# Nanobody substitutions at the surface of a DUF1033 family protein

The nanobody studied here covers a mixed surface on a DUF1033 family protein from Planomicrobium sp. YIM 101495. One part exposes aromatic side chains among acidic loop residues, while the other presents cysteines, glutamates and a leucine on strands and a short helical turn. Every structure and effect described below is a prediction, and none rests on a binding measurement.

Target sequence: MYEVIYMKADYEPWWQFDGWEEEVIERCEFADLAAATAHFDNLRKQYTQKYPKVAAKDGKFLAFWSHDEKEYCEACEENLQMYHGLFIMNNGNVEKCF

Starting nanobody: QVQLQESGGGLVQAGDSLRLSCAASGRTFSDYAMGWFRQAPGKEREFVAASGSRDYYADSVKGRFTISRNNAKNTVYLQMNSLKPEDTAVYYCVASEYSLFRHRSEEIAYEYWGQGTQVTVSS

Modelled complex:
Amino acid sequence: MYEVIYMKADYEPWWQFDGWEEEVIERCEFADLAAATAHFDNLRKQYTQKYPKVAAKDGKFLAFWSHDEKEYCEACEENLQMYHGLFIMNNGNVEKCF
Amino acid sequence: QVQLQESGGGLVQAGDSLRLSCAASGRTFSDYAMGWFRQAPGKEREFVAASGSRDYYADSVKGRFTISRNNAKNTVYLQMNSLKPEDTAVYYCVASEYSLFRHRSEEIAYEYWGQGTQVTVSS
Repeated sequence: MYEVIYMKADYEPWWQFDGWEEEVIERCEFADLAAATAHFDNLRKQYTQKYPKVAAKDGKFLAFWSHDEKEYCEACEENLQMYHGLFIMNNGNVEKCF
Repeated sequence: QVQLQESGGGLVQAGDSLRLSCAASGRTFSDYAMGWFRQAPGKEREFVAASGSRDYYADSVKGRFTISRNNAKNTVYLQMNSLKPEDTAVYYCVASEYSLFRHRSEEIAYEYWGQGTQVTVSS
């Protein structure tokens, strides 16, 4: 079972800090990798148009952001950059997609 | 890769002070956050302090320990005052490209780890 994960957090998706699952916005399940990859690619195209900044890690993770999208962290006493993260999971493992 | 080398550990008595140093070598950037974890025998590693965008401390050491950096030397220091027996541990220098905001106390946030230096505080 493949899952396309979209998350929004104050860190890039590749850190996988404890509790990252609570930051997931959308989780779409697919029976095979081809279907999951097609959905992932569709989101990648959409977010590339929507967000001016992008980064990738390990062929597994994409992070998209706009400099102006920040949220205050009281514990940090700072406004933190928000990131829109995309990746595919297969049975708890992150899939290499590119 | 970044290599980290701790120094300054030793045996001291309760109430004493000790200063740890950690020099980074290899591919080192001024944007790396640096800090310290410690591990007492039979216990899990715990966050002590880190210097990133700001200086952060574990509650157990606030007011007693001070972290500082010399960016020109890629070196971080931990000044430990009013030492207690519960401060006895192996102290590990750590470094990361993560900016050390919300997740600064998580081990996974730190990509590079030193070999550790023993600090023993006798009562």

Residues are numbered sequentially along each chain, without an antibody numbering scheme. In the starting model, the binder's CDR3 loop gathers Tyr98, His103, Glu106, Ile108 and Ala109 around target Phe17, and lays Tyr98 and Glu111 against target Trp15. Binder Phe101 rests on target Cys76, Glu78 and Leu80, and binder Arg102 forms a salt bridge with target Asp10. From CDR2, Ser53 and Arg54 reach target Glu78 and Glu77, respectively. Each trial modifies the best design so far and is compared with it.

## Trial 1: R102N+H103Y+E106N

This variant ranks lower than the starting design and is set aside. Its position on the target is uncertain, so only the original contacts can be read. Neutral asparagine cannot reproduce the salt bridge from Arg102 to target Asp10. The other substitutions alter His103, which lies against target Tyr11 and Phe17, and Glu106, which hydrogen-bonds to the backbone of target Asp18.

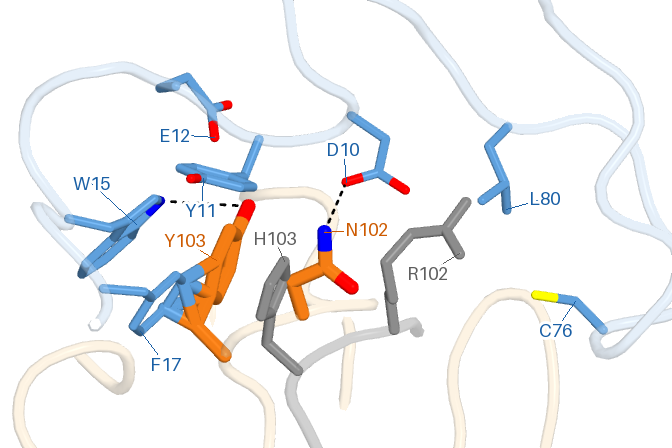
H103Y and R102N near target Asp10, Tyr11 and Phe17, with old side chains in gray, new ones in orange and target residues in blue. Throughout, dashed lines are the polar contacts of just the one model drawn; the description keeps to bonds found in a majority of the models.

## Trial 2: R54G+R104K+A109L

These substitutions are expected to hurt, and no reliable binding mode emerges. Glycine removes the Arg54 side chain, which pairs with target Glu77 and hydrogen-bonds to the backbone of target Cys76. Leucine may also crowd target Phe17, whereas Arg104 only grazes target Ala75 and has less to lose.

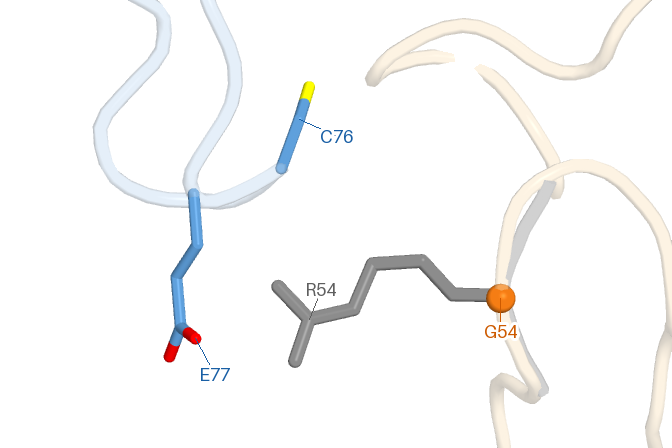
R54G laid onto the earlier design's pose, beside target Cys76 and Glu77.

## Trial 3: S53G+F101L+R102L

The variant ranks lower, with its placement unresolved. It gives up the hydroxyl that bonds Ser53 to target Glu78, the ring of Phe101 and the charge of Arg102. Leucine offers hydrophobic bulk, but neither a flat aromatic face nor a partner for target Asp10.

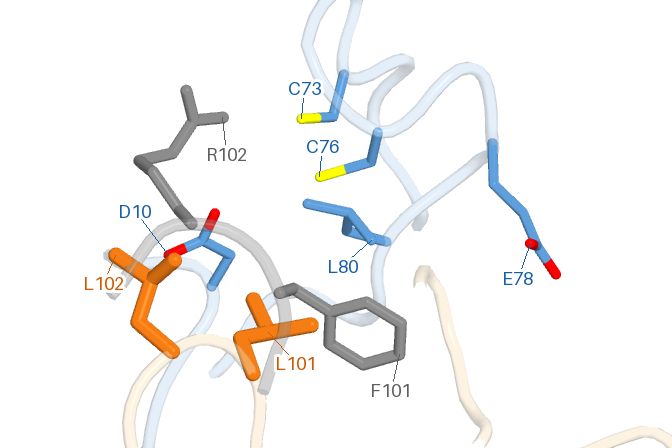
F101L and R102L among target Asp10, Cys73, Cys76, Glu78 and Leu80.

## Trial 4: F29I+S53W+R104Y

This combination ranks far higher and becomes the best design so far. Trp53 packs against target Glu78 in place of the serine's hydrogen bond, and a broad ring can cover the nonpolar stem of a glutamate. Elsewhere, binder Arg102 gains packing against target Cys76, as does binder Glu106 against target Asp18. Neither Ile29 in CDR1 nor Tyr104 holds a steady target contact. The tryptophan is the most visible explanation, but the trial does not isolate it.

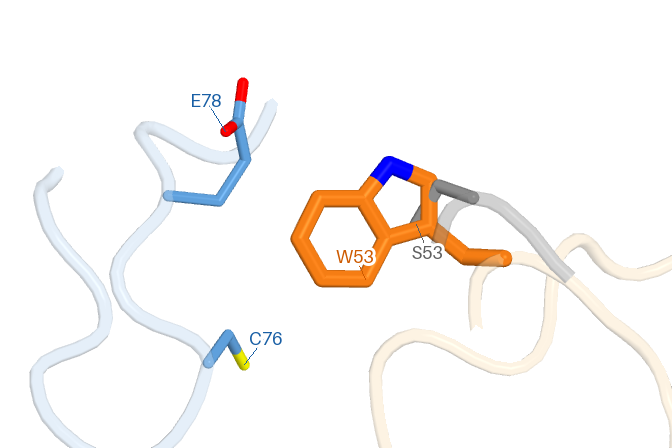
S53W beside target Cys76 and Glu78.

## Trial 5: F101I+R102A+A109P

These changes are expected to hurt greatly, and the complex becomes poorly defined. Isoleucine replaces the ring lying on target Glu78 and Leu80, while alanine cannot reach target Asp10. Proline also constrains the CDR3 backbone where Ala109 meets target Phe17.

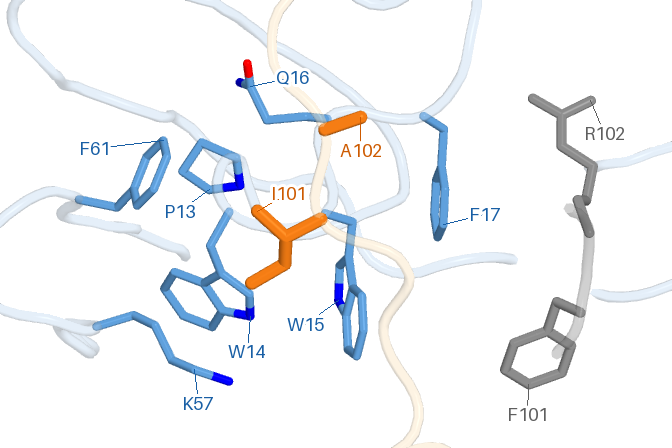
F101I and R102A laid onto the earlier design's pose, with target Trp15, Phe17 and Lys57 among the residues drawn.

## Trial 6: E97K+F101H+E111I

The design ranks far lower and has no dependable docked arrangement. In the best design so far, Glu111 packs on target Trp15 and forms a salt bridge with target Lys57, a pairing isoleucine cannot make. Histidine offers target Leu80 a smaller, more polar ring, and E97K reverses a charge at the edge of target Trp15.

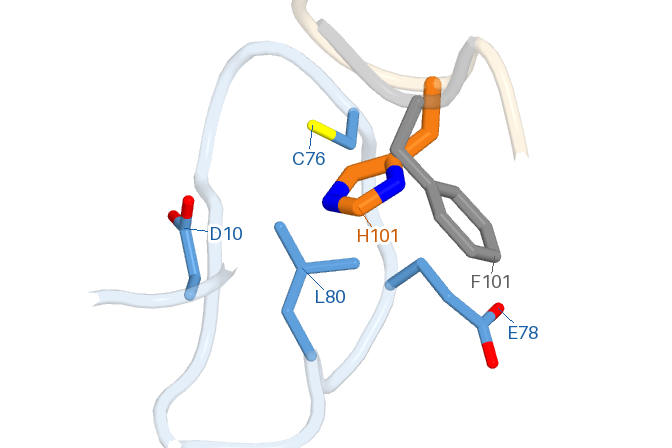
F101H laid onto the earlier design's pose, near target Cys76, Glu78 and Leu80.

## Trial 7: R54Y+F101L+A109L

A large drop in rank follows, with no trustworthy model of the complex. Tyrosine lacks the charge that ties Arg54 to target Glu77. The two leucines recur from earlier unsuccessful combinations, one removing the ring on target Leu80 and the other adding bulk beside target Phe17.

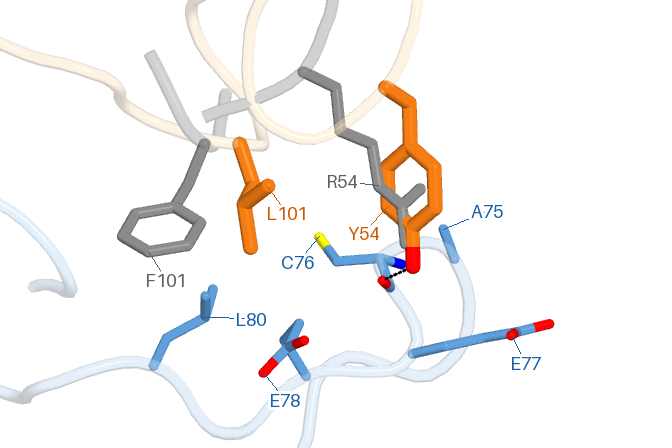
F101L and R54Y near target Cys76, Glu77, Glu78 and Leu80.

## Trial 8: S96A+E97G+E106D

This set is expected to hurt severely, leaving the binder's orientation in doubt. Ser96 and Glu97 only brush target Trp15, though glycine could loosen CDR3. Aspartate retains the charge of Glu106 near the like-charged target Asp18 but is shorter, so it may miss that residue's backbone and cover less of target Phe17.

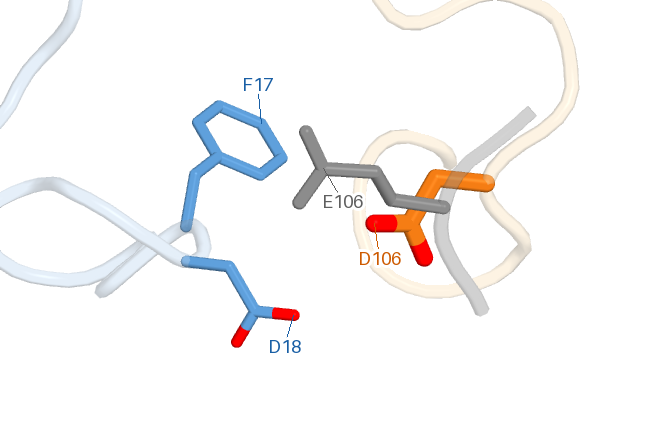
E106D beside target Phe17 and Asp18.

## Trial 9: R102G

On its own, this substitution ranks far lower, and no convincing complex is predicted. Arg102 bridges to target Asp10 while its long side chain lies against target Cys73 and Cys76. Glycine supplies neither interaction and makes the loop more flexible. The result isolates the importance of this position, although it does not separate charge from packing or loop shape.

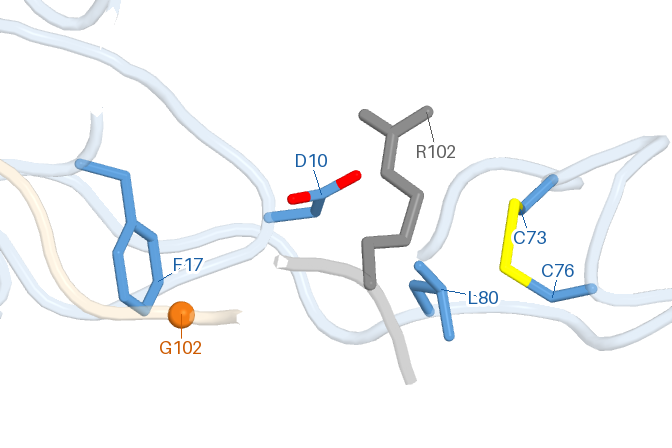
R102G laid onto the earlier design's pose, near target Asp10, Cys73 and Cys76.

## Trial 10: W53F+E97D+E106D

Although each change is conservative, together they are expected to hurt greatly, and the binding mode is unclear. Phenylalanine offers a smaller ring to target Glu78, and Asp97 shortens a side chain at the fringe of target Trp15. E106D recurs from trial 8, again suggesting that reach toward the backbone of target Asp18 matters.

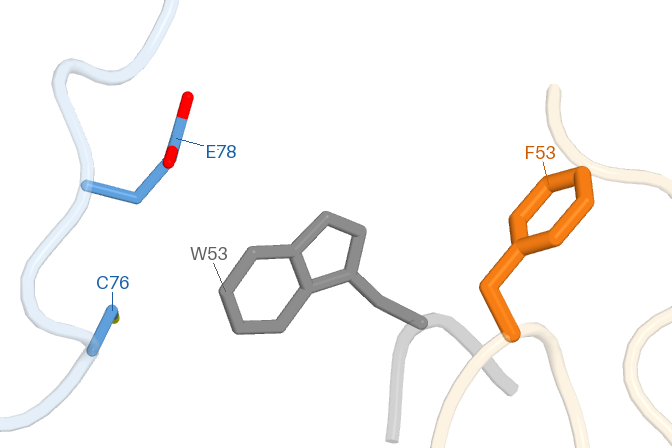
W53F laid onto the earlier design's pose, beside target Cys76 and Glu78.

## Trial 11: Y98Q+F101V+E106K

The variant ranks far lower and cannot be placed with assurance. It removes the Tyr98 ring from target Trp15 and Phe17 and the Phe101 ring from target Leu80. Lysine might complement the charge of target Asp18, but it cannot accept a backbone hydrogen bond as glutamate can.

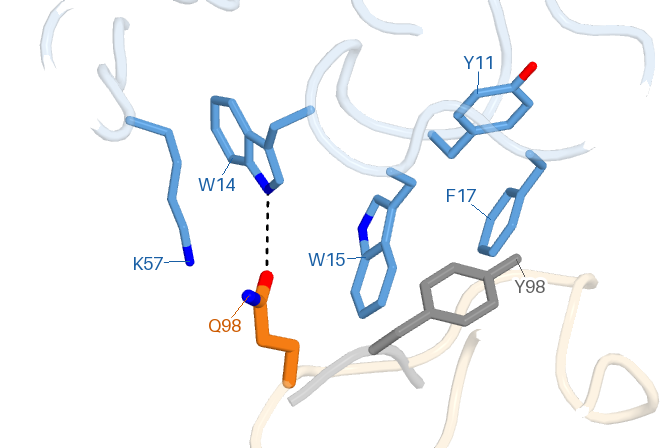
Y98Q near target Tyr11, Trp15 and Phe17.

## Trial 12: F101M

This single substitution is expected to hurt substantially, and the model no longer settles on a binding mode. Methionine is hydrophobic and fairly large, but flexible. The contact with target Glu78 and Leu80 therefore seems to need a rigid, flat ring, consistent with the earlier variants carrying leucine, isoleucine or valine here.

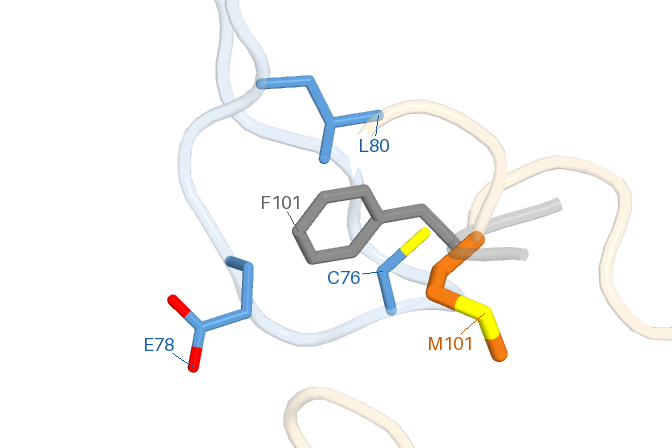
F101M near target Cys76, Glu78 and Leu80.

## Trial 13: W53F+F101Y+I108V

These substitutions rank higher and are all carried forward. Phe53 packs on target Cys76 as well as Glu78, where tryptophan met only the glutamate. Tyr101 keeps a six-membered ring on target Leu80 but no longer packs on Glu78, and the smaller Val108 still touches target Phe17. No single change can be credited. Since W53F is accommodated here, the loss in trial 10 more probably involves the aspartates.

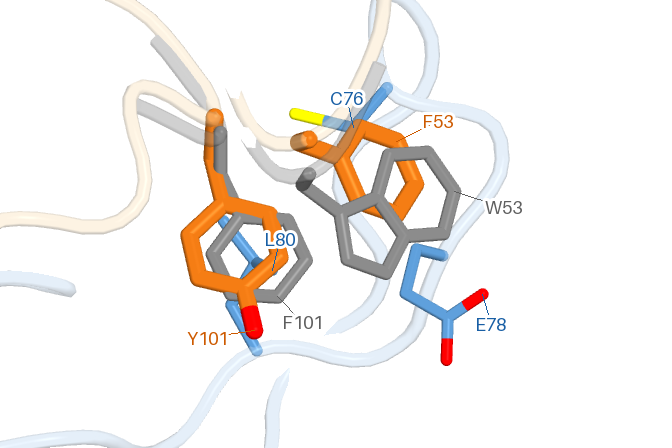
F101Y and W53F against target Cys76, Glu78 and Leu80.

## Trial 14: R54L+S96E+Y98R

The combination ranks far below the best design so far, and its docking is uncertain. Leucine can make neither of the polar bonds from Arg54 to target Glu77 and Cys76. Arginine replaces the aromatic packing of Tyr98 on target Trp15 and Phe17 with a flexible, charged chain, while Glu96 adds size and charge near that tryptophan.

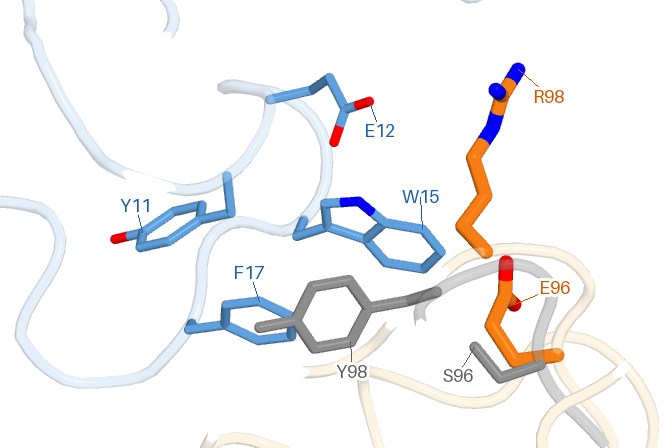
Y98R and S96E laid onto the earlier design's pose, near target Trp15 and Phe17.

## Trial 15: S96I+E106V+E111L

These hydrophobic replacements are expected to hurt badly, and no well-defined complex results. Isoleucine enlarges a marginal contact with target Trp15. Valine and leucine might suit aromatic neighbors, but they forfeit the hydrogen bond to the backbone of target Asp18 and the salt bridge to target Lys57.

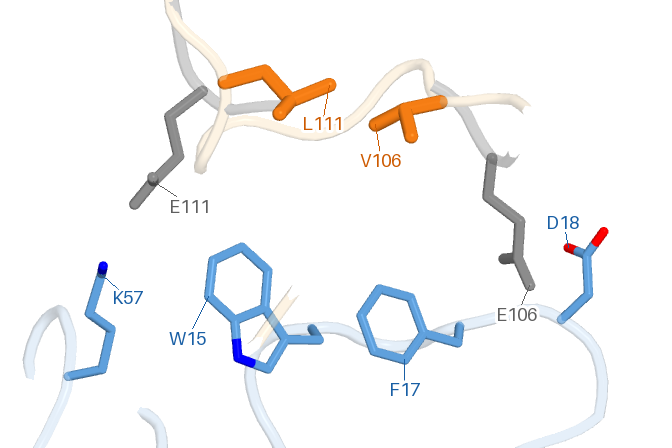
E106V and E111L laid onto the earlier design's pose, near target Trp15, Phe17, Asp18 and Lys57.

## Trial 16: F53P+Y101R+A109K

The rank falls much lower, and the binder's placement is unreliable. Proline removes the ring covering target Cys76 and Glu78 and may distort CDR2. Arginine and lysine put long, charged side chains where Tyr101 and Ala109 meet the nonpolar target residues Leu80 and Phe17.

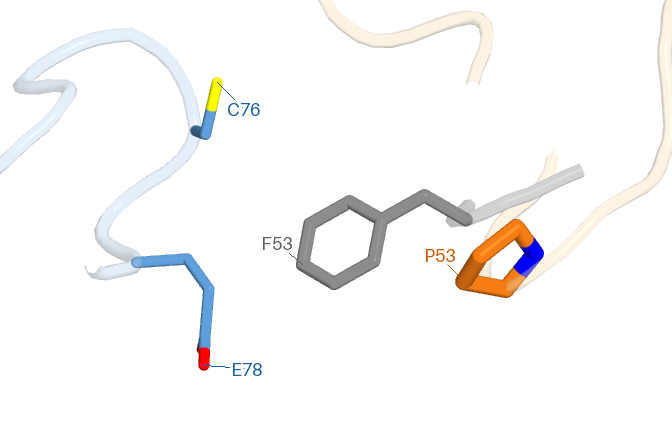
F53P laid onto the earlier design's pose, beside target Cys76 and Glu78.

## Trial 17: S99K

This substitution is expected to help and joins the best design so far. Neither serine nor lysine at this CDR3 position maintains a target contact, so the contacts do not explain the gain. Added positive charge near an acidic surface, or an effect on loop shape, is possible but untested.

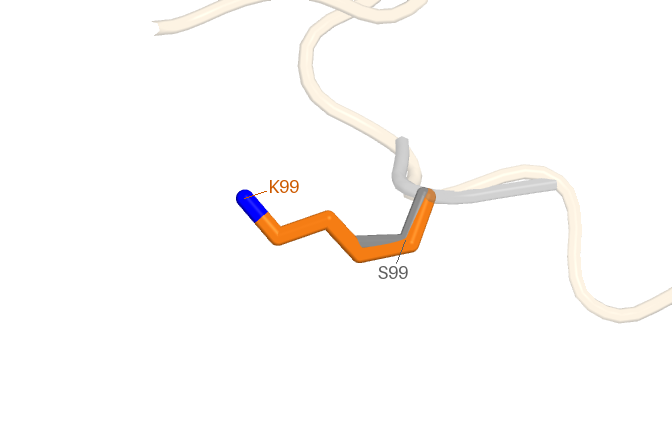
S99K, with no target residue close enough to be drawn.

## Trial 18: F53H+R54V+Y98P

The variant ranks far lower, with no credible arrangement on the target. Histidine presents a more polar ring to target Cys76 and Glu78, and valine cannot pair with target Glu77. Proline removes the ring packed on target Trp15 and Phe17, so both parts of the site are disturbed at once.

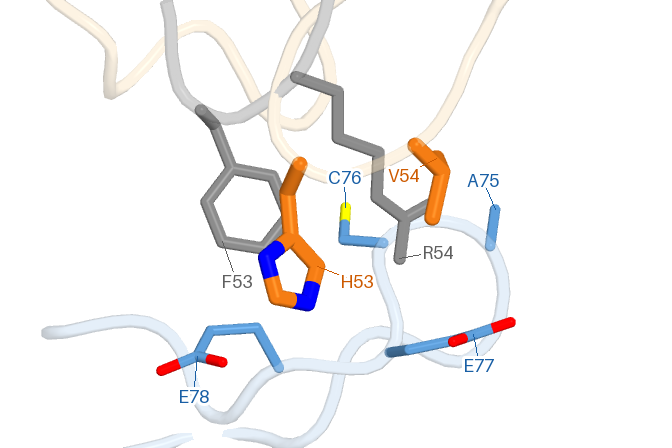
F53H and R54V near target Ala75, Cys76, Glu77 and Glu78.

## Trial 19: Y98M+Y101W+A109W

These changes are expected to hurt heavily, and the predicted complex is again indistinct. Methionine takes away the Tyr98 ring from target Trp15 and Phe17. Tryptophan may be too large against target Leu80, or where the small Ala109 meets target Phe17, but the causes cannot be separated.

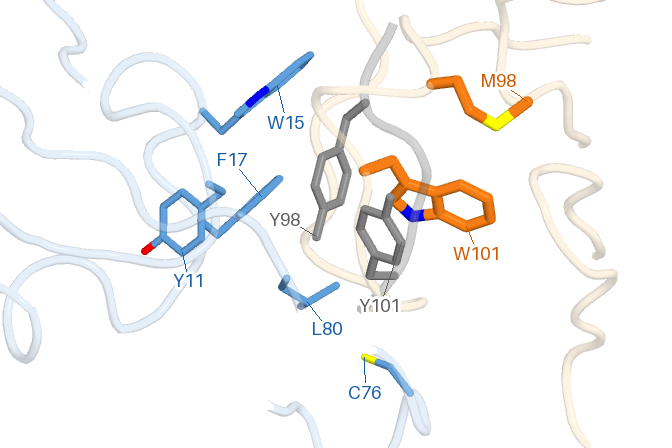
Y101W and Y98M laid onto the earlier design's pose, near target Trp15, Phe17 and Leu80.

## The final design

The best design overall comes from trial 17 and carries F29I+S53F+S99K+F101Y+R104Y+I108V relative to the start. It ranks far higher than the starting nanobody, and its interface is predicted with confidence.

Final nanobody: QVQLQESGGGLVQAGDSLRLSCAASGRTISDYAMGWFRQAPGKEREFVAASGFRDYYADSVKGRFTISRNNAKNTVYLQMNSLKPEDTAVYYCVASEYKLYRHYSEEVAYEYWGQGTQVTVSS

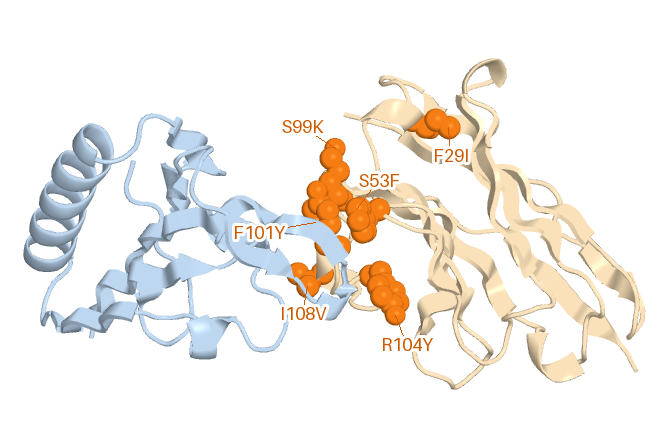
The whole final complex, with the target in pale blue, the binder in pale orange and side chains that differ from the start as orange spheres.

## What this target wants from a binder

The predictions favor aromatic packing flanked by well-placed charges. The clearest evidence, from single substitutions, supports arginine at binder position 102, bridging to target Asp10, and a ring at 101, where phenylalanine and tyrosine both sit on target Leu80. Lysine at 99 is also favored, for reasons the contacts do not reveal.

The remaining preferences are inferred from combined changes and modelled contacts. In CDR2, they are phenylalanine or tryptophan at 53 over target Glu78, and arginine at 54 for target Glu77 and the Cys76 backbone. In CDR3, Tyr98 spans target Trp15 and Phe17, with His103, valine or isoleucine at 108, and a small Ala109 also meeting that phenylalanine. Glutamate suits position 106, where it reaches the backbone of target Asp18 despite the like charge, and position 111, where it pairs with target Lys57.

The predictions argue against replacing the contacting rings with aliphatic or charged side chains, removing either interface arginine, shortening or neutralizing the two glutamates, and adding bulk at position 109.